Researcher: How does a small helical binder grip a surface where greasy side chains lie among arginines and tyrosines? The target is a sigma factor-like helix-turn-helix DNA-binding protein from Nocardioides, and the minibinder has 63 residues.

Target: MAVIELRTPPPRPQDADAAVDALYRTHWRPLVRLSVLLVGDLGSAERLVEDSFVAMHRHWHRLRDTERAQAYLRTTVVRRCRRSGHGPGRAGIRRVDENGGERKLTDRAVPADAPGSRRDLVLRALQALPETQREVVALRYYLHLSDAEVADTLGIRRRAVDLHLSRGTAALSTAVAEAEALHPAPGPQVR

Starting binder: MSLREYFLEIAEKYGFDEKEKKEFEEFFEKFEEFVKKQGGFDEKEVKFDLKISFFLFYALYDI

Modelled complex:
């Protein structure tokens, strides 16, 4: 039960209000969830998505149709997640900070469940993927995008999508198997 | 076994309540639309994709 009430959407200019409102109502939650998969922190995810909607709103006159706006939002969200410095497993940590220009320090995981829970295992596995593999898996399996749409969103070739998807799903399959072991089906076999 | 039957099997295995089942069904409908757009799929590959999609959904359903 995410607390959506903690975040008020920004006011919208009059000229684009109806179109932007409809896109916001439809896509806010899926994009926040996508961003959580990419950066691992709900607060950061909400801010990144909010900024993406502001950017889309300012670009509305160039986009002029809902499908282009959706594509713009996806691309913008991914780009902002990459640049946020809120890389895998750490809110507020930059990928390139004073730690030698590379970042992999982690804290502030999504604070929903105890460590080792099924949710934690899945999110940790996702955060352990190389960045592009994580993005490809999230776009394909959470947003249900085709190979062409994923390639277009990430600016990579379709063959690269196949490779990253194959590698990323192999890694996630391992985490899924581990998560299944934590909560086996109820055992009726005890007399 | 149909894709819907496989989905119900997964939901029962992980003890989803009725609200969680409804949210997953909405998510599954989008997955099903994607499968239809792709044309003929190997059923085994679709079930594998659904399992991955399910666990991503499970990680985020309350957000």
């Amino acid at each position: 039960m995410a607390v959506i009430e903690l975040r008020t959407p920004p006011p919208r200019p009059q000229d684009a209000d109806a179109a932007v409102d409809a896109l916001y109502r439809t896509h806010w939650r899926p994009l926040v969830r996508l961003s959580v998969l990419l950066v691992g922190d709900l607060g950061s995810a909400e801010r990144l998505v909010e900024d993406s909607f502001v950017a889309m709103h300012r670009h509305w006159h160039r986009l002029r149709d809902t499908e282009r706006a959706q594509a713009y939002l996806r691309t913008t969200v991914v780009r902002r997640c990459r640049r946020s410095g809120h890389g895998p497993g750490r809110a507020g940590i930059r990928r390139v900070d004073e730690n030698g220009g590379e970042r992999k320090l982690t804290d502030r995981a999504v604070p929903a469940d105890a460590p080792g829970s099924r949710r934690d295992l899945v999110l940790r596995a996702l955060q352990a993927l190389p960045e592009t593999q994580r993005e490809v898996v999230a776009l394909r399996y959470y947003l249900h995008l085709s190979d062409a749409e994923v390639a277009d969103t990430l600016g990579i070739r379709r063959r690269a999508v196949d490779l990253h998807l194959s590698r990323g799903t192999a890694a996630l399959s391992t985490a899924v198997a581990e998560a299944e072991a934590l909560h086996p089906a109820p055992g009726p076999q005890v007399r | 076994m149909s894709l819907r039957e496989y989905f119900l099997e997964i939901a029962e295995k992980y003890g989803f309540d009725e609200k969680e089942k409804k949210e997953f069904e909405e998510f599954f409908e989008k997955f099903e639309e994607f499968v239809k757009k792709q044309g003929g799929f190997d059923e085994k590959e679709v079930k594998f994709d659904l399992k991955i999609s399910f666990f991503l959904f499970y990680a985020l359903y309350d957000i």

Modeller: The structures and binding effects are all computed, not measured, and may be mistaken. Each round compares one binder mutation with the parent, the best design so far.

Researcher: Take Y61H first. Tyr61, in the binder's tail, makes a backbone hydrogen bond to target Arg33.

Modeller: It ranks about the same, so the parent stays. Histidine keeps the bond, which needs no particular side chain.

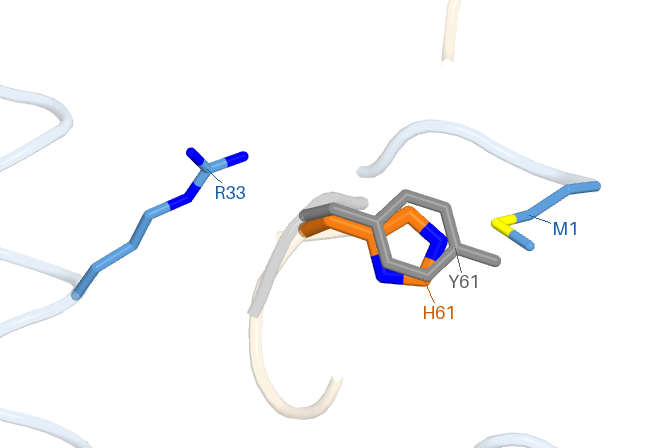
Y61H beside target Arg33, with the old side chain gray, the new one orange and target residues blue. The close-ups each come from a single predicted structure, whose polar contacts are dashed; the text follows the consensus of the predictions, so the two can differ.

Researcher: What about L56Q? Leu56, in helix 3, rests against target Leu126, Val137, Tyr141 and Tyr142.

Modeller: That ranks lower. Glutamine touches the target's Leu37 and Tyr142 but leaves the other partners. A polar amide is probably a poor match for this greasy pocket.

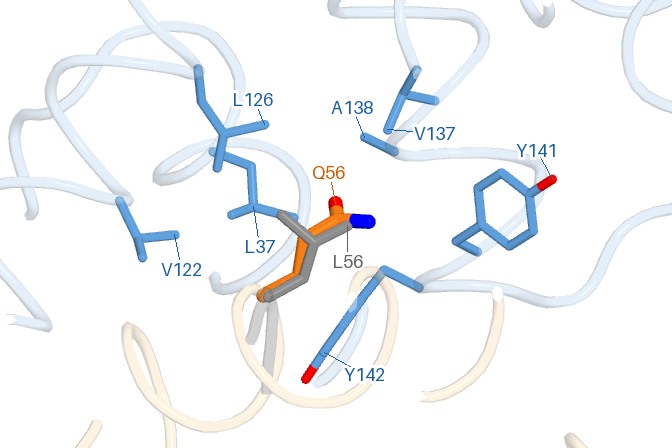
L56Q with target Leu37, Leu126, Val137, Tyr141 and Tyr142.

Researcher: And L60Y? Leu60 ends helix 3, lying against target Arg33, Val36, Leu37 and Tyr142, with its backbone bonded to Arg33.

Modeller: The design ranks lower. The prediction finds no reliable placement for it, so the tyrosine's contacts are unknown. The ring may be too bulky here.

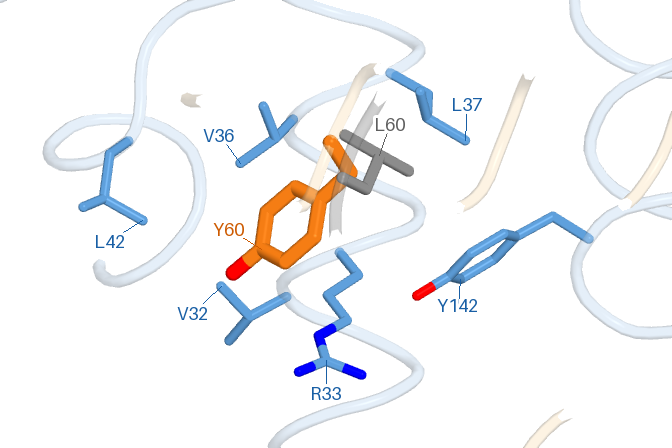
L60Y among target Arg33, Val36, Leu37 and Tyr142.

Researcher: Next is Y58L. Tyr58, in helix 3, leans on target Arg118 and hydrogen bonds to it.

Modeller: The ranking is essentially unchanged, and the parent stands. Leucine keeps the packing without the bond, suggesting that the bond adds little. Binder Lys19 also comes near the like charge of target Arg29.

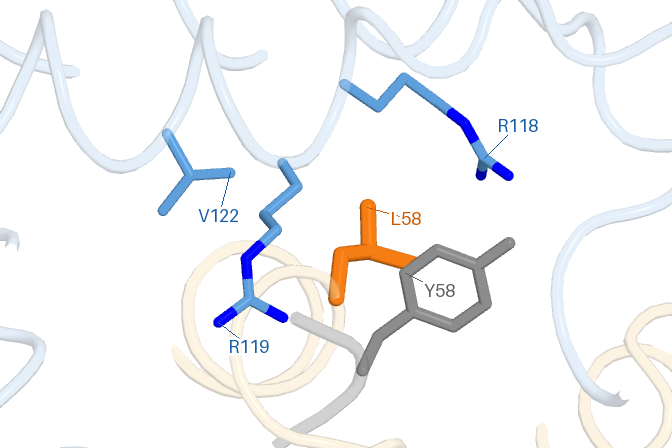
Y58L near target Arg118, Arg119 and Val122.

Researcher: In helix 2, Phe34 covers target Arg140, His144 and Leu145. What does F34L do?

Modeller: It ranks level with the parent and is not kept. Leucine only grazes the target's Arg140 and His144, so close packing here seems dispensable.

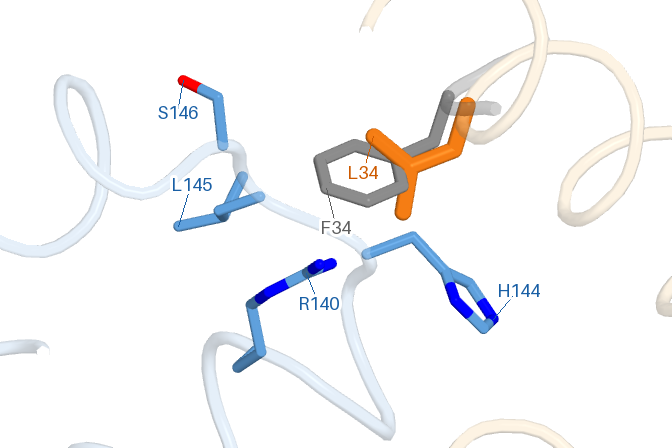
F34L facing target Arg140, His144 and Leu145.

Researcher: Now I63F. The binder's last residue touches target Arg33 and Val36, and its backbone bonds to Arg29.

Modeller: This one ranks lower. Phenylalanine retains the bond and Val36, but trades Arg33 for target Pro111, while binder Lys13 meets target Ala185. The flat ring may fit less well than a compact, branched side chain.

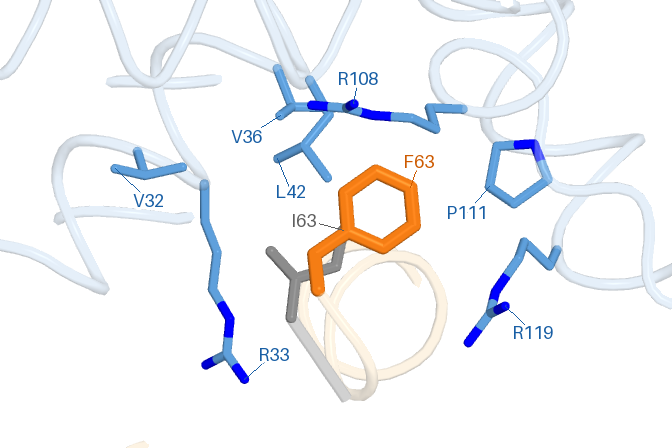
I63F with target Arg33, Val36 and Pro111.

Researcher: How does D49H fare? Asp49, in helix 3, sits against target Tyr141 and hydrogen bonds to it.

Modeller: It ranks far higher and becomes the parent. Histidine gives up the bond and lies against both Arg140 and Tyr141 of the target. The binder shifts, bringing its Lys13 and Tyr14 onto target Pro186 and its Lys47 onto Val190, while its Phe55 leaves Val122 and its Leu56 leaves Leu126. A ring may suit these broad side chains better than a carboxylate, which is costly to strip of water, though the shift could also contribute.

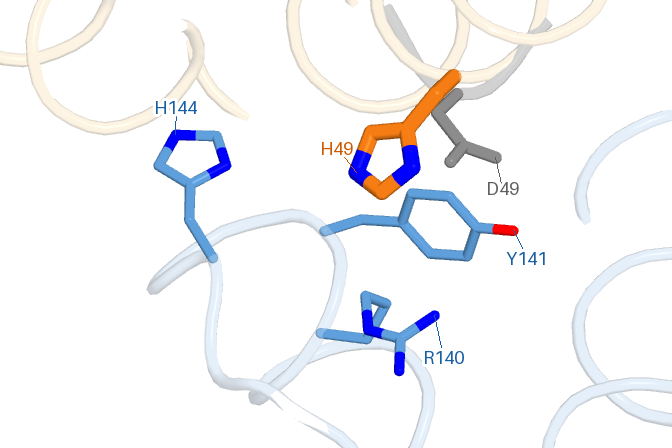
D49H beside target Arg140, Tyr141 and His144.

Researcher: On that new parent, what about K51L? Lys51, also in helix 3, touches target Val176 and forms a salt bridge with Glu180.

Modeller: It ranks far lower. Leucine still reaches Val176, but the bridge is gone, as are the binder's contacts with target Pro186 and Val190, although Phe55 regains target Val122. Lysine probably fits because it offers both a greasy stem for the valine and a positive tip for the glutamate.

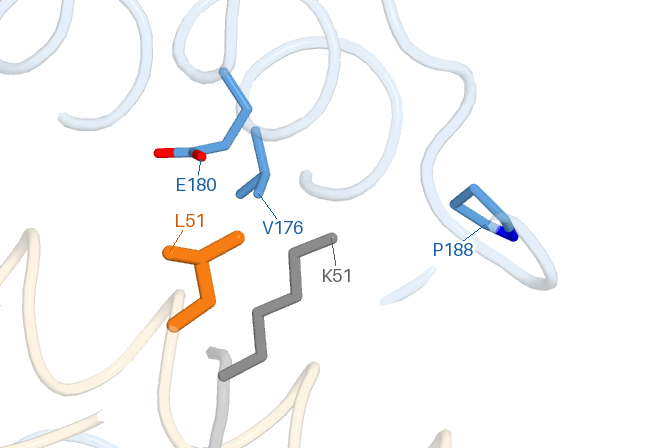
K51L with target Val176, Glu180 and Pro188.

Researcher: Its neighbour Ile52 nestles against target Tyr141 and Leu172. What happens with I52M?

Modeller: The two rank about equally, so isoleucine stays. Methionine keeps those partners and adds target Ser173 and Val176. Binder Lys51 and Phe55 also gain packing, while Lys47 loses it. More contact need not mean stronger predicted binding.

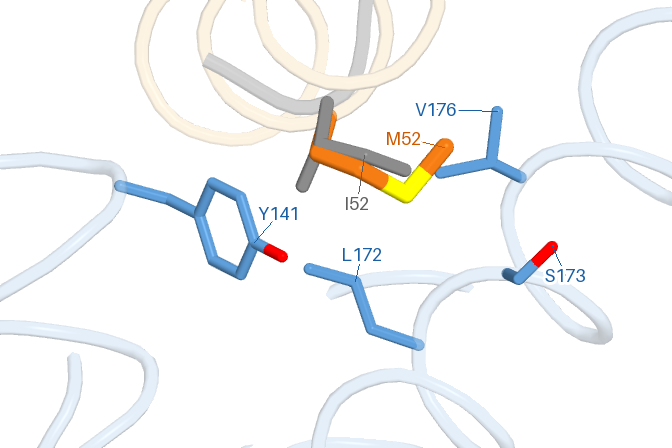
I52M among target Tyr141, Leu172, Ser173 and Val176.

Researcher: Back to the tail for I63M. In this parent, Ile63 touches target Val36 and Leu42, with its backbone bonded to Arg29.

Modeller: The mutant ranks lower. Methionine touches target Val36 and Arg119, losing Leu42 and the bond, and the binder shifts away from its Pro186 and Val190 contacts. Since both a ring and a flexible chain fall short, isoleucine's shape seems to matter beyond its greasiness.

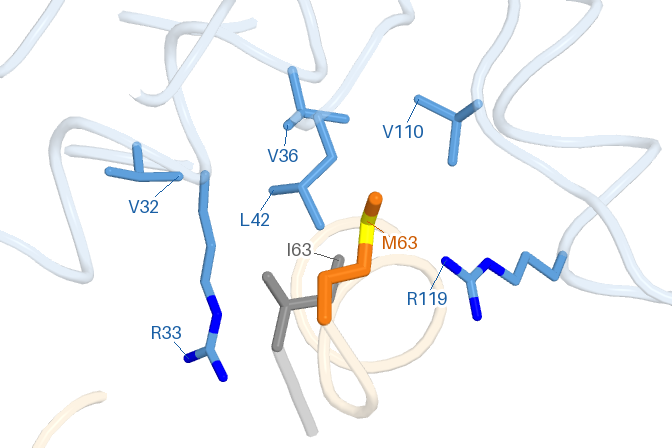
I63M with target Val36, Leu42 and Arg119.

Researcher: Then F55L. Phe55, in helix 3, spans target Arg118, Val176 and Glu180.

Modeller: Leucine ranks lower. It reaches only Val176, and the binder moves, gaining contacts around target Arg118, Arg119 and Leu123 but losing others, including the salt bridge from its Glu23 to target Arg29. The broad ring is probably needed to span this gap.

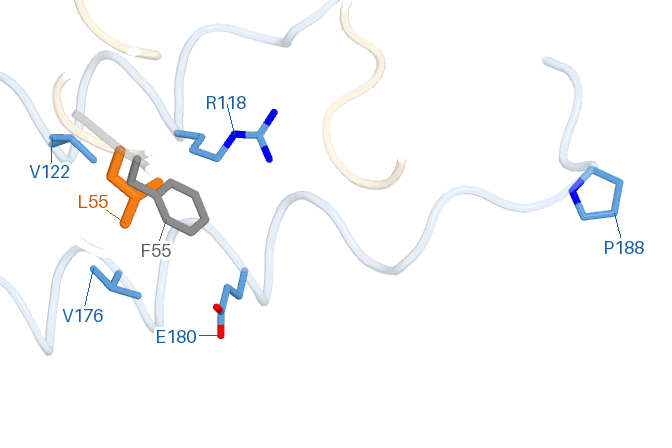
F55L between target Arg118, Val176 and Glu180.

Researcher: What of Y58M? Tyr58 now simply rests on target Arg118.

Modeller: It ranks higher and is carried forward as the parent. Methionine itself has no lasting target contact. Binder Lys51 gains packing on target Glu180 and Phe55 on Ala179, while Lys13 and Tyr14 leave Pro186. The benefit may be indirect, but the contacts don't settle it. Removing tyrosine is unlikely to be the whole reason, since leucine made no difference on the earlier parent.

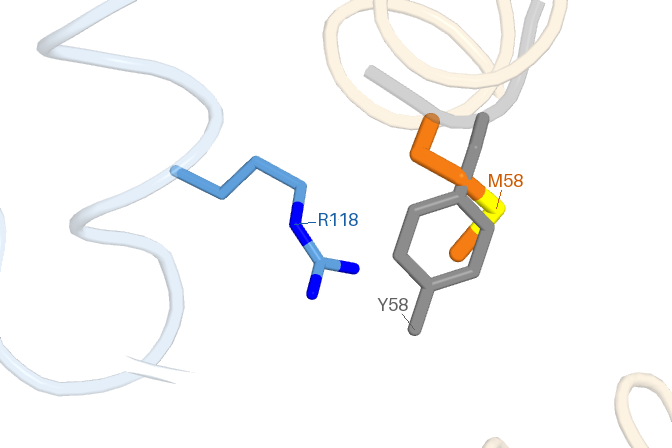
Y58M beside target Arg118.

Researcher: In the tail, Asp62 forms a salt bridge with target Arg119. How does D62N compare?

Modeller: It ranks lower. Asparagine still hydrogen bonds to the arginine and is nearly the same shape, which points to the lost negative charge as the cause.

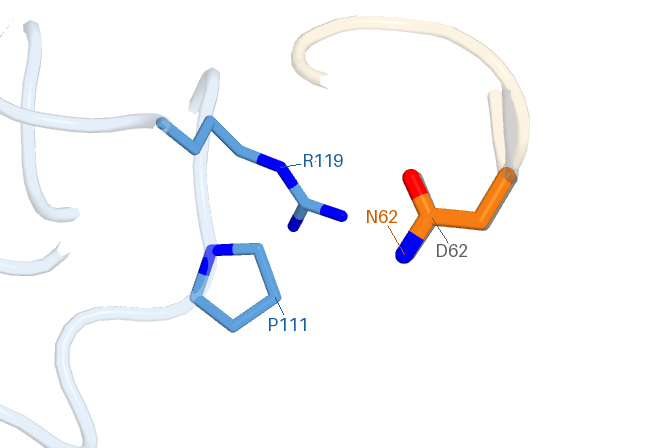
D62N with target Pro111 and Arg119.

Researcher: And F57M? Phe57, in helix 3, only brushes target Tyr142.

Modeller: The result ranks lower than the parent. Methionine settles on target Arg33, binder Tyr14 swaps its hydrogen bond to target Arg118 for packing, and Ile63 moves from target Leu42 to Arg33. The ring may help hold the binder's own helices in position, though these contacts cannot establish that.

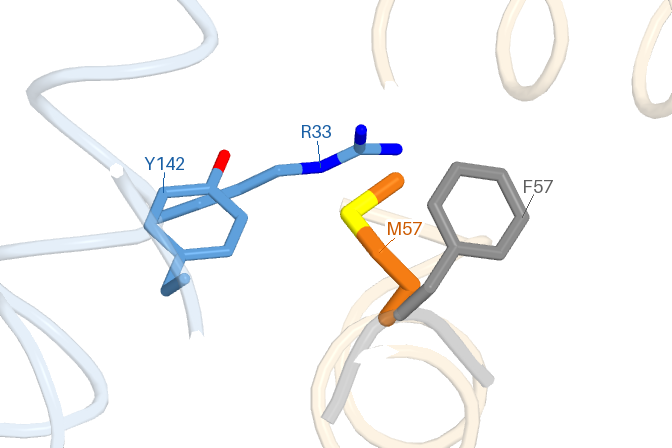
F57M near target Arg33 and Tyr142.

Researcher: Consider E9M. Glu9, in helix 1, lies against target Pro186.

Modeller: The ranking holds about steady, and the parent stays. Methionine makes no persistent target contact, while binder Met58 now touches target Arg118. This edge of the interface seems to contribute little.

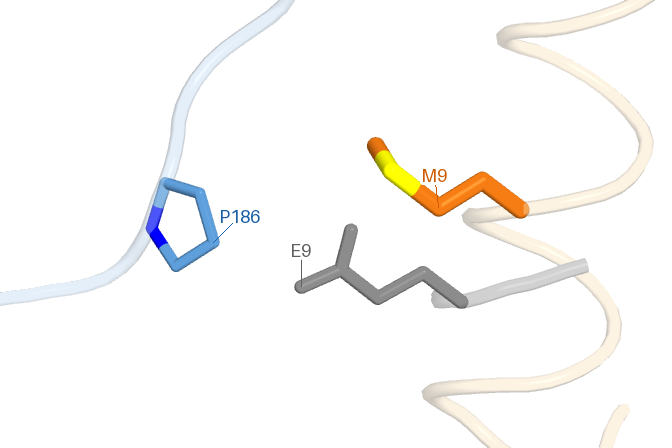
E9M beside target Pro186.

Researcher: Which design comes out best overall?

Modeller: The one carrying D49H+Y58M. It ranks far higher than the start, with a confidently predicted interface, and D49H supplies the larger step.

Final binder: MSLREYFLEIAEKYGFDEKEKKEFEEFFEKFEEFVKKQGGFDEKEVKFHLKISFFLFMALYDI

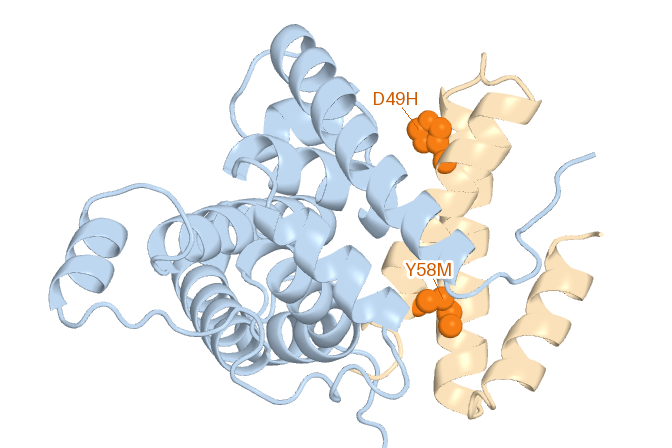
The whole final complex, with the target pale blue, the binder pale orange and the side chains changed from the start as orange spheres.

Researcher: So what does this target want from a binder?

Modeller: The predictions favor an interface carried by helix 3 and the tail. Binder position 49 does better with histidine than aspartate against target Arg140 and Tyr141. Position 51 favors lysine, pairing with target Glu180, and position 62 a negative charge facing target Arg119. The hydrophobic contacts favor particular shapes: a broad ring at 55, leucines at 56 and 60 near target Tyr142, and isoleucine at 63. Phenylalanine at 57 and methionine at 58 are also preferred, though neither has much direct contact.

Binder positions 9, 34, 52 and 61 tolerate the substitutions tried. The predictions argue against neutralizing position 51 or 62, putting a polar amide at 56, enlarging 60, trading the rings at 55 and 57 for aliphatic chains, or replacing the branched side chain at 63 with a ring or a flexible chain.